Student: How does a binder cover a site where exposed hydrocarbon sits among charged side chains and loop backbone? The target is inosine triphosphate pyrophosphatase from leotiomyceta, and the design is a 90-residue minibinder.

Target: MASPRLKTLHFVTGNVKKLAEAKGILGDIIELTSQAIDIPEIQGSLDEIARDKCQKAADAVGGPVLVEDSGLGFNALGGLPGPYIRHFYARLGNDGLYNLLAAYPDKSARAACTYAYSAGPGSEPLLFQGYTEGVIVPKRGSGGFAFDPIFEYQGHTYAEMSFEEKNRVSERFRALEKLKAWLRGDEYQSETGKN

Starting binder: GKEEKKRQELRDYLAYVHRNIQRAERKVKRGGPKLAEQLAKVNVLFAKHAVIQGMLANPDVKNDDINEAIVNLVVALMALWREVQRAIDQ

Predicted starting complex, target first:
Amino acid sequence: MASPRLKTLHFVTGNVKKLAEAKGILGDIIELTSQAIDIPEIQGSLDEIARDKCQKAADAVGGPVLVEDSGLGFNALGGLPGPYIRHFYARLGNDGLYNLLAAYPDKSARAACTYAYSAGPGSEPLLFQGYTEGVIVPKRGSGGFAFDPIFEYQGHTYAEMSFEEKNRVSERFRALEKLKAWLRGDEYQSETGKN
Amino acid sequence: GKEEKKRQELRDYLAYVHRNIQRAERKVKRGGPKLAEQLAKVNVLFAKHAVIQGMLANPDVKNDDINEAIVNLVVALMALWREVQRAIDQ
Repeated sequence: MASPRLKTLHFVTGNVKKLAEAKGILGDIIELTSQAIDIPEIQGSLDEIARDKCQKAADAVGGPVLVEDSGLGFNALGGLPGPYIRHFYARLGNDGLYNLLAAYPDKSARAACTYAYSAGPGSEPLLFQGYTEGVIVPKRGSGGFAFDPIFEYQGHTYAEMSFEEKNRVSERFRALEKLKAWLRGDEYQSETGKN
Repeated sequence: GKEEKKRQELRDYLAYVHRNIQRAERKVKRGGPKLAEQLAKVNVLFAKHAVIQGMLANPDVKNDDINEAIVNLVVALMALWREVQRAIDQ
């Protein structure tokens, strides 16, 4: 399914970081507008949460919308905390998150990001997923947000990367590149995450 | 509360953006045919950052206005980086 040749894209988010990064990556091909709408998140996989949020956002706006959700899954914990990483980080911090893996030799993790687009109320959302495989390490670096200091990709934590470096490898960048390709006219290719 | 937590998140993000402006400045100072133009753009980014710092320090400024200013700063920073990277690659 090819994109409907949009001139603008309405991103339902209250997160300045998500909006700035999406505008920075997509802004050369589409105008991004934004609106913060408080949409309760269901429990489920990252894709189920993103799909549900997208449907509710489309109903609230009465038209086409984009939403996003993100997660960090520890492979030794069966992909948990997954989409609940925000809550775990708020209670435990990075040291506490690292300590969740103390009994597990497998420190591998997947950072995940799903954008969901709906053409409007009643339309099935299209999902654009990005994944970055990495390792959970003792915190390093002073940059970034949230779990960035403990998520190591190819020898560097996200917090040790510049904004430019992170934007070339991050799960959000990878998801946005798929969305950007679709917006340019590529066929939609569904990809179901295994979190 | 909720607004206070949001304000702290904005402070943290702005600090991250500031470090990235400094990194862009270092790349621009390595020189090139557009050095003066690019340094002027770097100085505009630092000025925008300073304005946003003032907004954050003022409790009467709404978080939505701070959000908009930060987004505009980041978009401008990313645009400068693309410009600088193209010049280096050529």

Tutor: It has to bury the greasy parts without stranding the polar ones. Binder helices 1 and 3 meet the target's helical stretch from Val16 to Gly24, its loop around Gly144, and the region around its Phe163. All structures and outcomes here are computed, and none is confirmed by experiment. Each mutant is compared with the baseline, the best design so far.

Student: Binder Tyr16, in helix 1, rests against target Gly143, Gly144 and Phe163. What is the expected effect of Tyr16 to Glu?

Tutor: It is expected to enhance binding, and this mutant becomes the baseline. Glu16 forms a salt bridge with target Lys17 and a hydrogen bond to the Gly144 backbone. These polar pairings probably outweigh the bond that binder Arg19 loses to target Ser142.

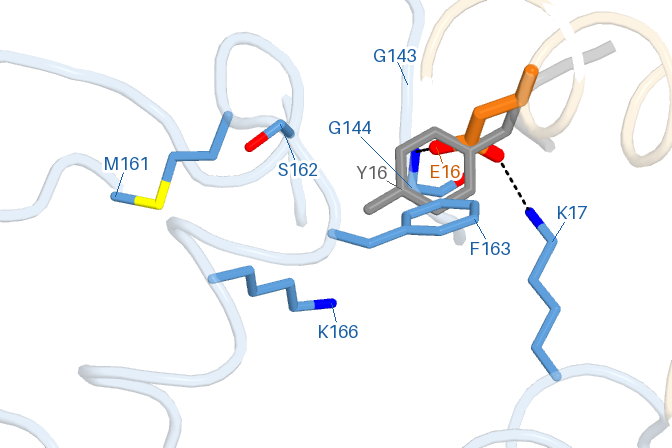
Tyr16 to Glu, with the old side chain gray, the new one orange, and target residues including Lys17, Gly144 and Phe163 blue. Each close-up shows one of several predicted models, with close polar atoms joined by dashes; the text counts only contacts that most of the models share.

Student: Binder Arg23 touches target Ser162 and pairs with Glu165. Could Arg23 to Val boost binding?

Tutor: Yes, a boost is predicted, and Val23 joins the baseline. It keeps the Ser162 contact but gives up the salt bridge, so the contacts don't explain the gain.

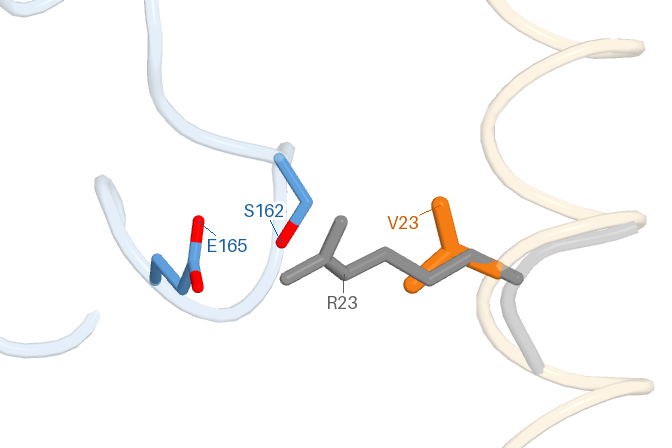
Arg23 to Val beside target Ser162 and Glu165.

Student: Does Glu16 to Ile, removing the polar links to target Lys17 and Gly144, make it bind better?

Tutor: No, predicted binding stays about the same, so Glu16 remains. Ile16 lies against target Gly144, Phe145 and Phe163, and binder Tyr13 also reaches Phe145. Nonpolar packing may make up for the lost bonds.

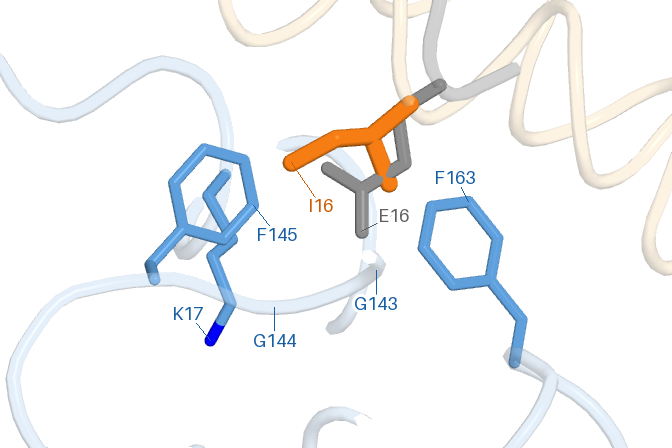
Glu16 to Ile near target Lys17, Gly144, Phe145 and Phe163.

Student: In helix 3, binder Trp81 covers target Phe163 and Glu164. What should Trp81 to Phe do?

Tutor: It is expected to have little effect and isn't kept. The smaller ring retains only Glu164, suggesting that tryptophan's contact with Phe163 is dispensable.

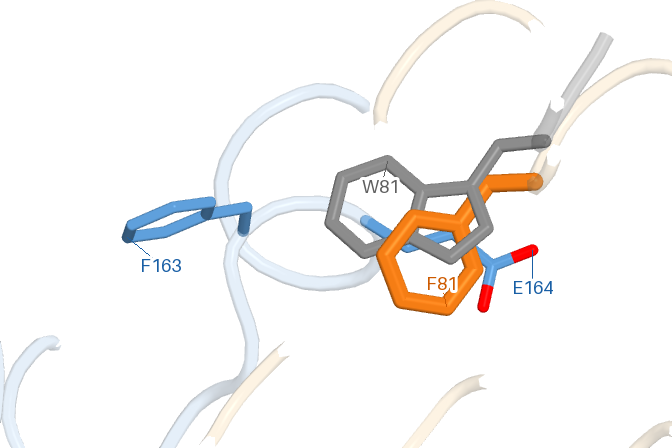
Trp81 to Phe beside target Phe163 and Glu164.

Student: Binder Met78 sits on target Gly24. Could Met78 to Tyr strengthen binding?

Tutor: No, modelled binding stays level, and Met78 stays too. Tyr78 adds contact with target Ile25 and a hydrogen bond to Asn167, while binder Arg82 pairs with target Asp28. The new polar bonds may only repay the cost of displacing water.

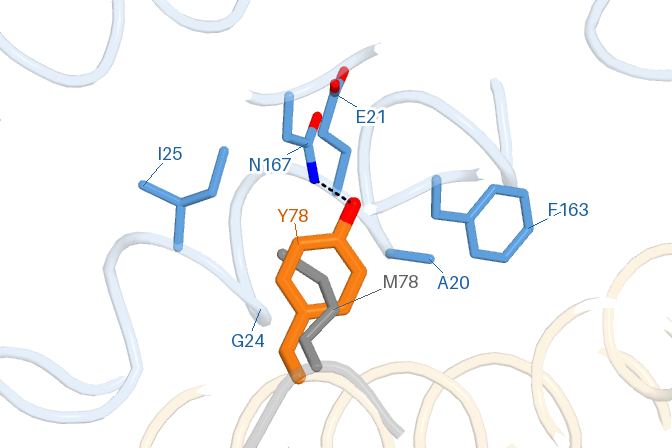
Met78 to Tyr near target Gly24, Ile25 and Asn167.

Student: Binder Tyr13, in helix 1, lies across target Val16 and Lys17. Does Tyr13 to Asp help?

Tutor: No, it is predicted to bind far worse. Asp13 forms a salt bridge with Lys17 but loses the packing against both residues. A charge pair apparently cannot replace the ring's broad surface.

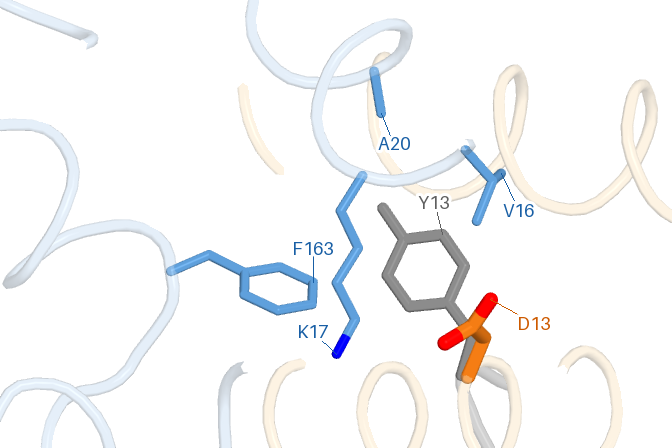
Tyr13 to Asp beside target Val16 and Lys17.

Student: Binder Val75 touches target Lys23, Leu77 touches target Phe163, and Trp81 meets target Phe163 and Glu164. What is expected from Val75 to Tyr, Leu77 to Met and Trp81 to Leu together?

Tutor: Binding is expected to change little, so the baseline stands. Tyr75 extends to target Gly27, Met77 keeps Phe163, and Leu81 keeps only Glu164. The edits could each be neutral or could cancel out.

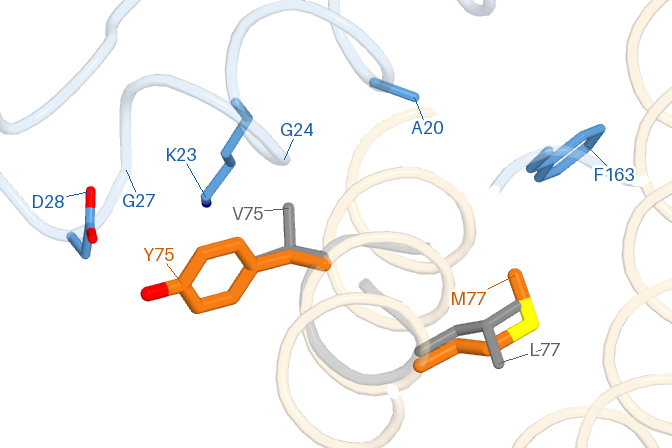
Val75 to Tyr and Leu77 to Met near target Lys23, Gly27 and Phe163.

Student: Could Tyr13 to Phe, Glu16 to Tyr and Trp81 to Tyr boost binding? The first two positions share target Lys17, and the third covers target Phe163 and Glu164.

Tutor: No, the combination is predicted to reduce it. Phe13 keeps the old packing and adds target Ala20 and Phe145, but Tyr16 lacks glutamate's polar bonds and Tyr81 leaves Phe163. Restoring Tyr16 is a plausible cause, given the first mutant, though this one cannot separate the three.

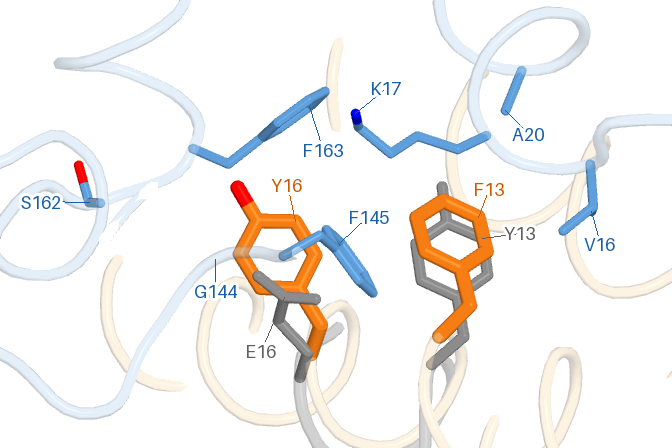
Glu16 to Tyr and Tyr13 to Phe near target Val16, Lys17, Phe145 and Phe163.

Student: Binder Lys6 grazes target Gly14 and Val16, Glu16 pairs with target Lys17, and Leu77 meets target Phe163. Do Lys6 to Leu, Glu16 to Arg and Leu77 to Val improve things?

Tutor: No, computed binding is far worse. Arg16 gains several backbone hydrogen bonds and a salt bridge to target Asp148, but Leu6 finds no lasting partner, Val77 hardly reaches Phe163, and binder Tyr13 leaves target Val16. Lost packing and the lost Lys17 pairing may both contribute.

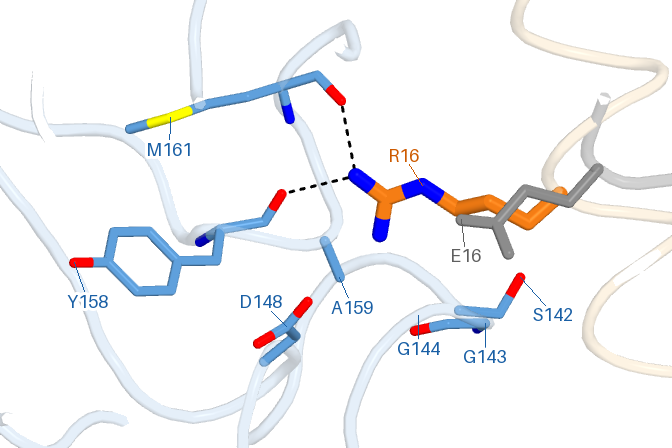
Glu16 to Arg near target Gly143, Asp148, Tyr158 and Met161.

Student: Binder Asn20, in helix 1, touches target Phe163 and hydrogen-bonds to its backbone. What should Asn20 to Val do?

Tutor: It is expected to diminish binding. Val20 still touches Phe163 but cannot make that bond, and binder Glu16 and Val17 lose contact with Phe163. A short, branched side chain may offer too little in exchange.

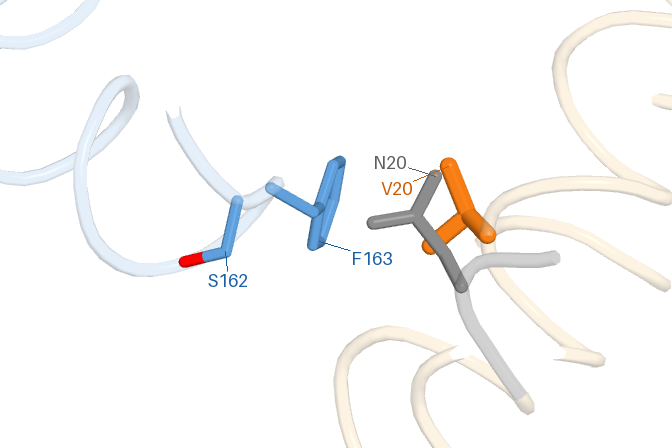
Asn20 to Val beside target Ser162 and Phe163.

Student: Could Tyr13 to Leu, Asn20 to Trp and Val23 to Arg raise affinity? Tyr13 contacts target Val16 and Lys17, Asn20 target Phe163, and Val23 target Ser162.

Tutor: No, predicted affinity drops sharply. The mutant cannot be placed reliably on the target, so there are no contacts to interpret and no single edit to blame.

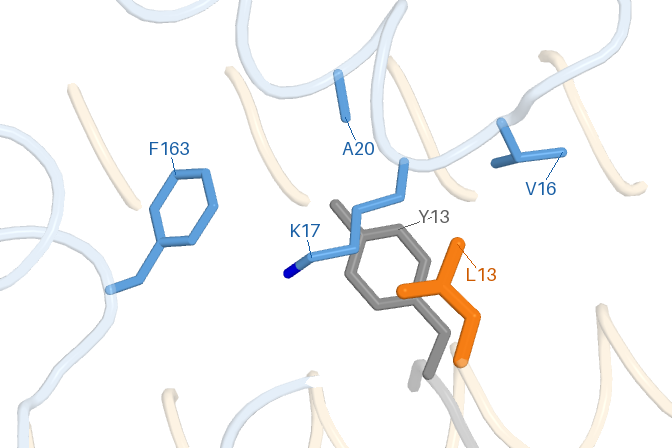
Tyr13 to Leu with target Val16, Lys17, Ala20 and Phe163.

Student: Binder Val75 leans on target Lys23. Does Val75 to Ile bind better?

Tutor: No, it is modelled to bind worse. Ile75 touches the same lysine, so the contacts leave the loss unexplained.

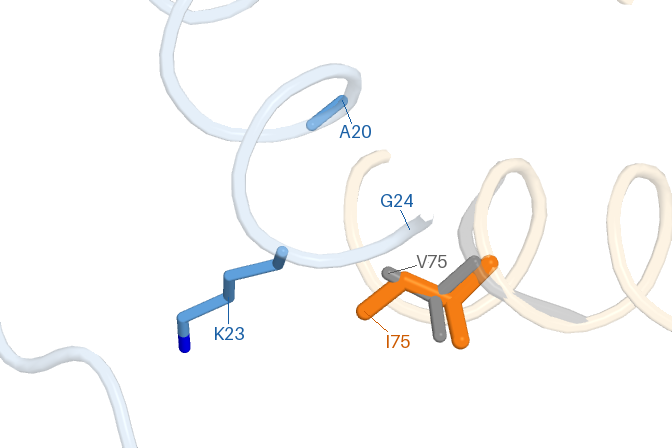
Val75 to Ile near target Ala20, Lys23 and Gly24.

Student: What is expected from Glu16 to Arg alone, replacing the partner of target Lys17 and Gly144?

Tutor: Weaker binding is expected. Arg16 lies against target Gly144, Phe145 and Phe163, but its positive charge comes close to Lys166, and binder Asn20 loses its backbone bond. Trading attraction for repulsion probably hurts.

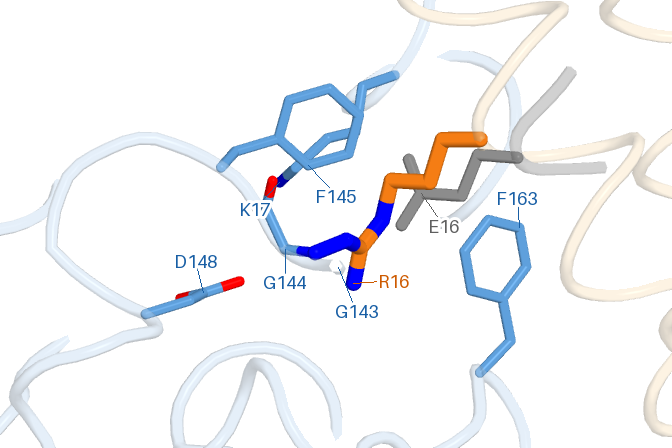
Glu16 to Arg near target Lys17, Gly144, Phe145 and Phe163.

Student: Could Tyr13 to Ile improve the hold on target Val16 and Lys17?

Tutor: No, a large loss of binding is predicted. Ile13 touches both residues, so the list of partners doesn't explain it. Perhaps a flat ring covers them in a way a branched chain cannot.

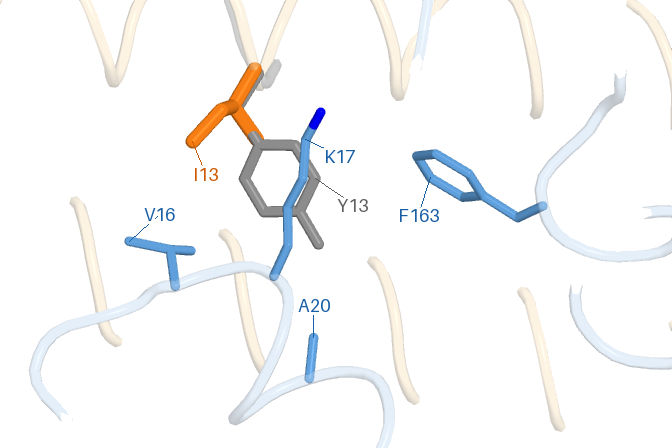
Tyr13 to Ile beside target Val16 and Lys17.

Student: Does Tyr13 to Glu do better against those same two residues?

Tutor: No, computed binding is far worse than the baseline's. The binder shifts, Glu13 touches only target Val16, and binder Glu16 loses its bond to target Gly144. The ring may help seat helix 1.

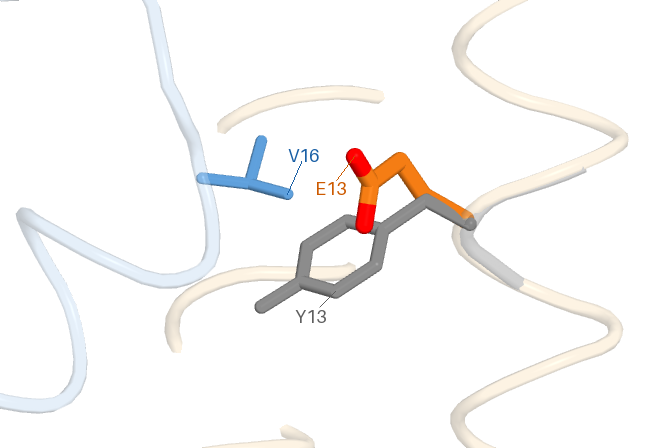
Tyr13 to Glu near target Val16, with the old binder laid onto the new pose.

Student: Binder Pro33 sits in a loop with no regular target partner. What should Pro33 to Val do?

Tutor: No real effect is expected, and the baseline is unchanged. Val33 doesn't engage the target either, which is probably why.

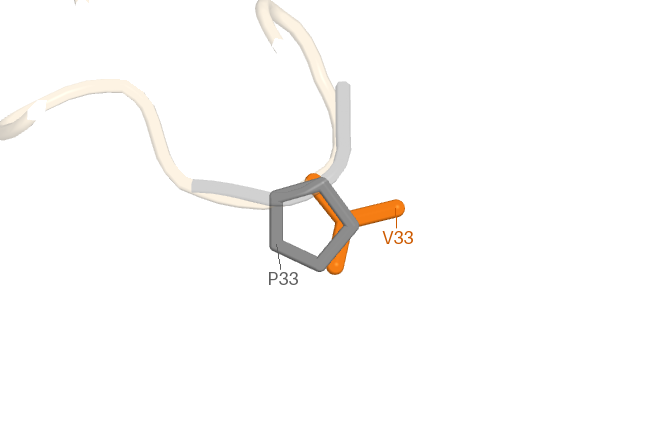
Pro33 to Val, with no target residue close enough to draw.

Student: Binder Asn20 bonds to target Phe163, Asn67 touches target Val16, and Trp81 covers target Phe163 and Glu164. Could Asn20 to Met, Asn67 to Gln and Trp81 to Gln boost binding?

Tutor: Yes, they are predicted to, and all three are kept. Met20 rests on Phe163 without the hydrogen bond, Gln67 keeps Val16, and Gln81 touches Phe163 and Glu164 while bonding to the backbone of both. Binder Met78 also gains target Glu21 and Phe163. Gln81 may take over the backbone pairing from position 20, but no mutant isolates its share.

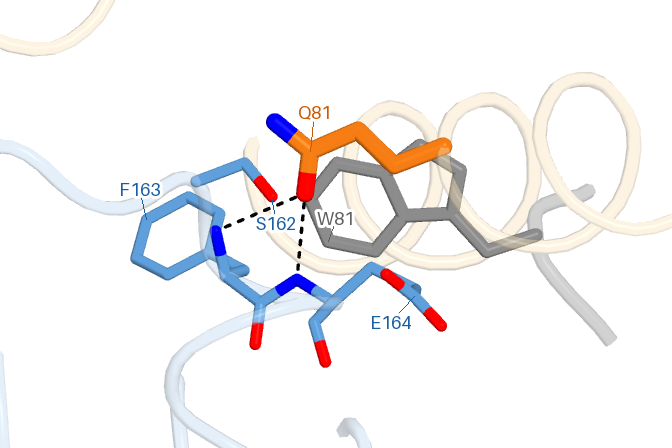
Trp81 to Gln beside target Ser162, Phe163 and Glu164.

Student: Which design ranks best overall?

Tutor: That one, carrying Tyr16 to Glu, Asn20 to Met, Arg23 to Val, Asn67 to Gln and Trp81 to Gln. It is predicted to bind far better than the start, with a confidently modelled interface.

Final binder: GKEEKKRQELRDYLAEVHRMIQVAERKVKRGGPKLAEQLAKVNVLFAKHAVIQGMLANPDVKNDDIQEAIVNLVVALMALQREVQRAIDQ

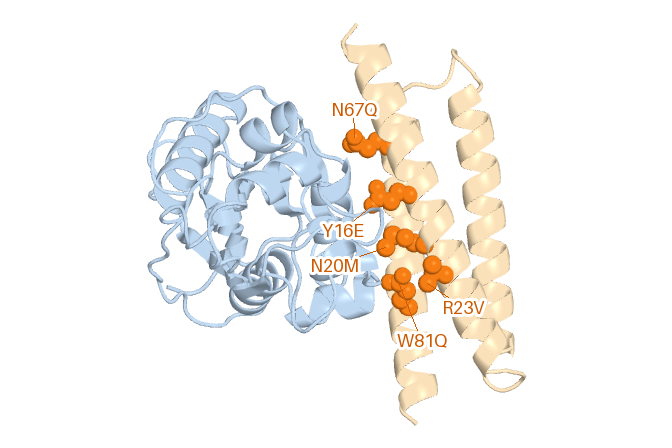
The final complex, with the target pale blue, the binder pale orange and the side chains that differ from the start as orange spheres.

Student: So what does this target want from a binder?

Tutor: The predictions favor an aromatic ring at binder position 13, over target Val16 and Lys17. Tyrosine far outperforms Asp, Glu and Ile there, while Phe appears only in a combination. At binder position 16 they favor Glu, pairing with target Lys17 and the Gly144 backbone, though Ile does about as well. At position 23, Val beats Arg.

On helix 3, the binder's nonpolar Val71, Val74, Val75, Leu77 and Met78 cover the target helix around Ala20 and the neighboring Phe163. The backbone of target Phe163 seems to want a polar partner, either binder Asn20 or, in the best design, Gln81 accompanied by Met20 and Gln67.

The predictions argue against Arg or Tyr at binder position 16, Val at 20 and Ile at 75. They also warn against trading away the packing at position 13 for a salt bridge.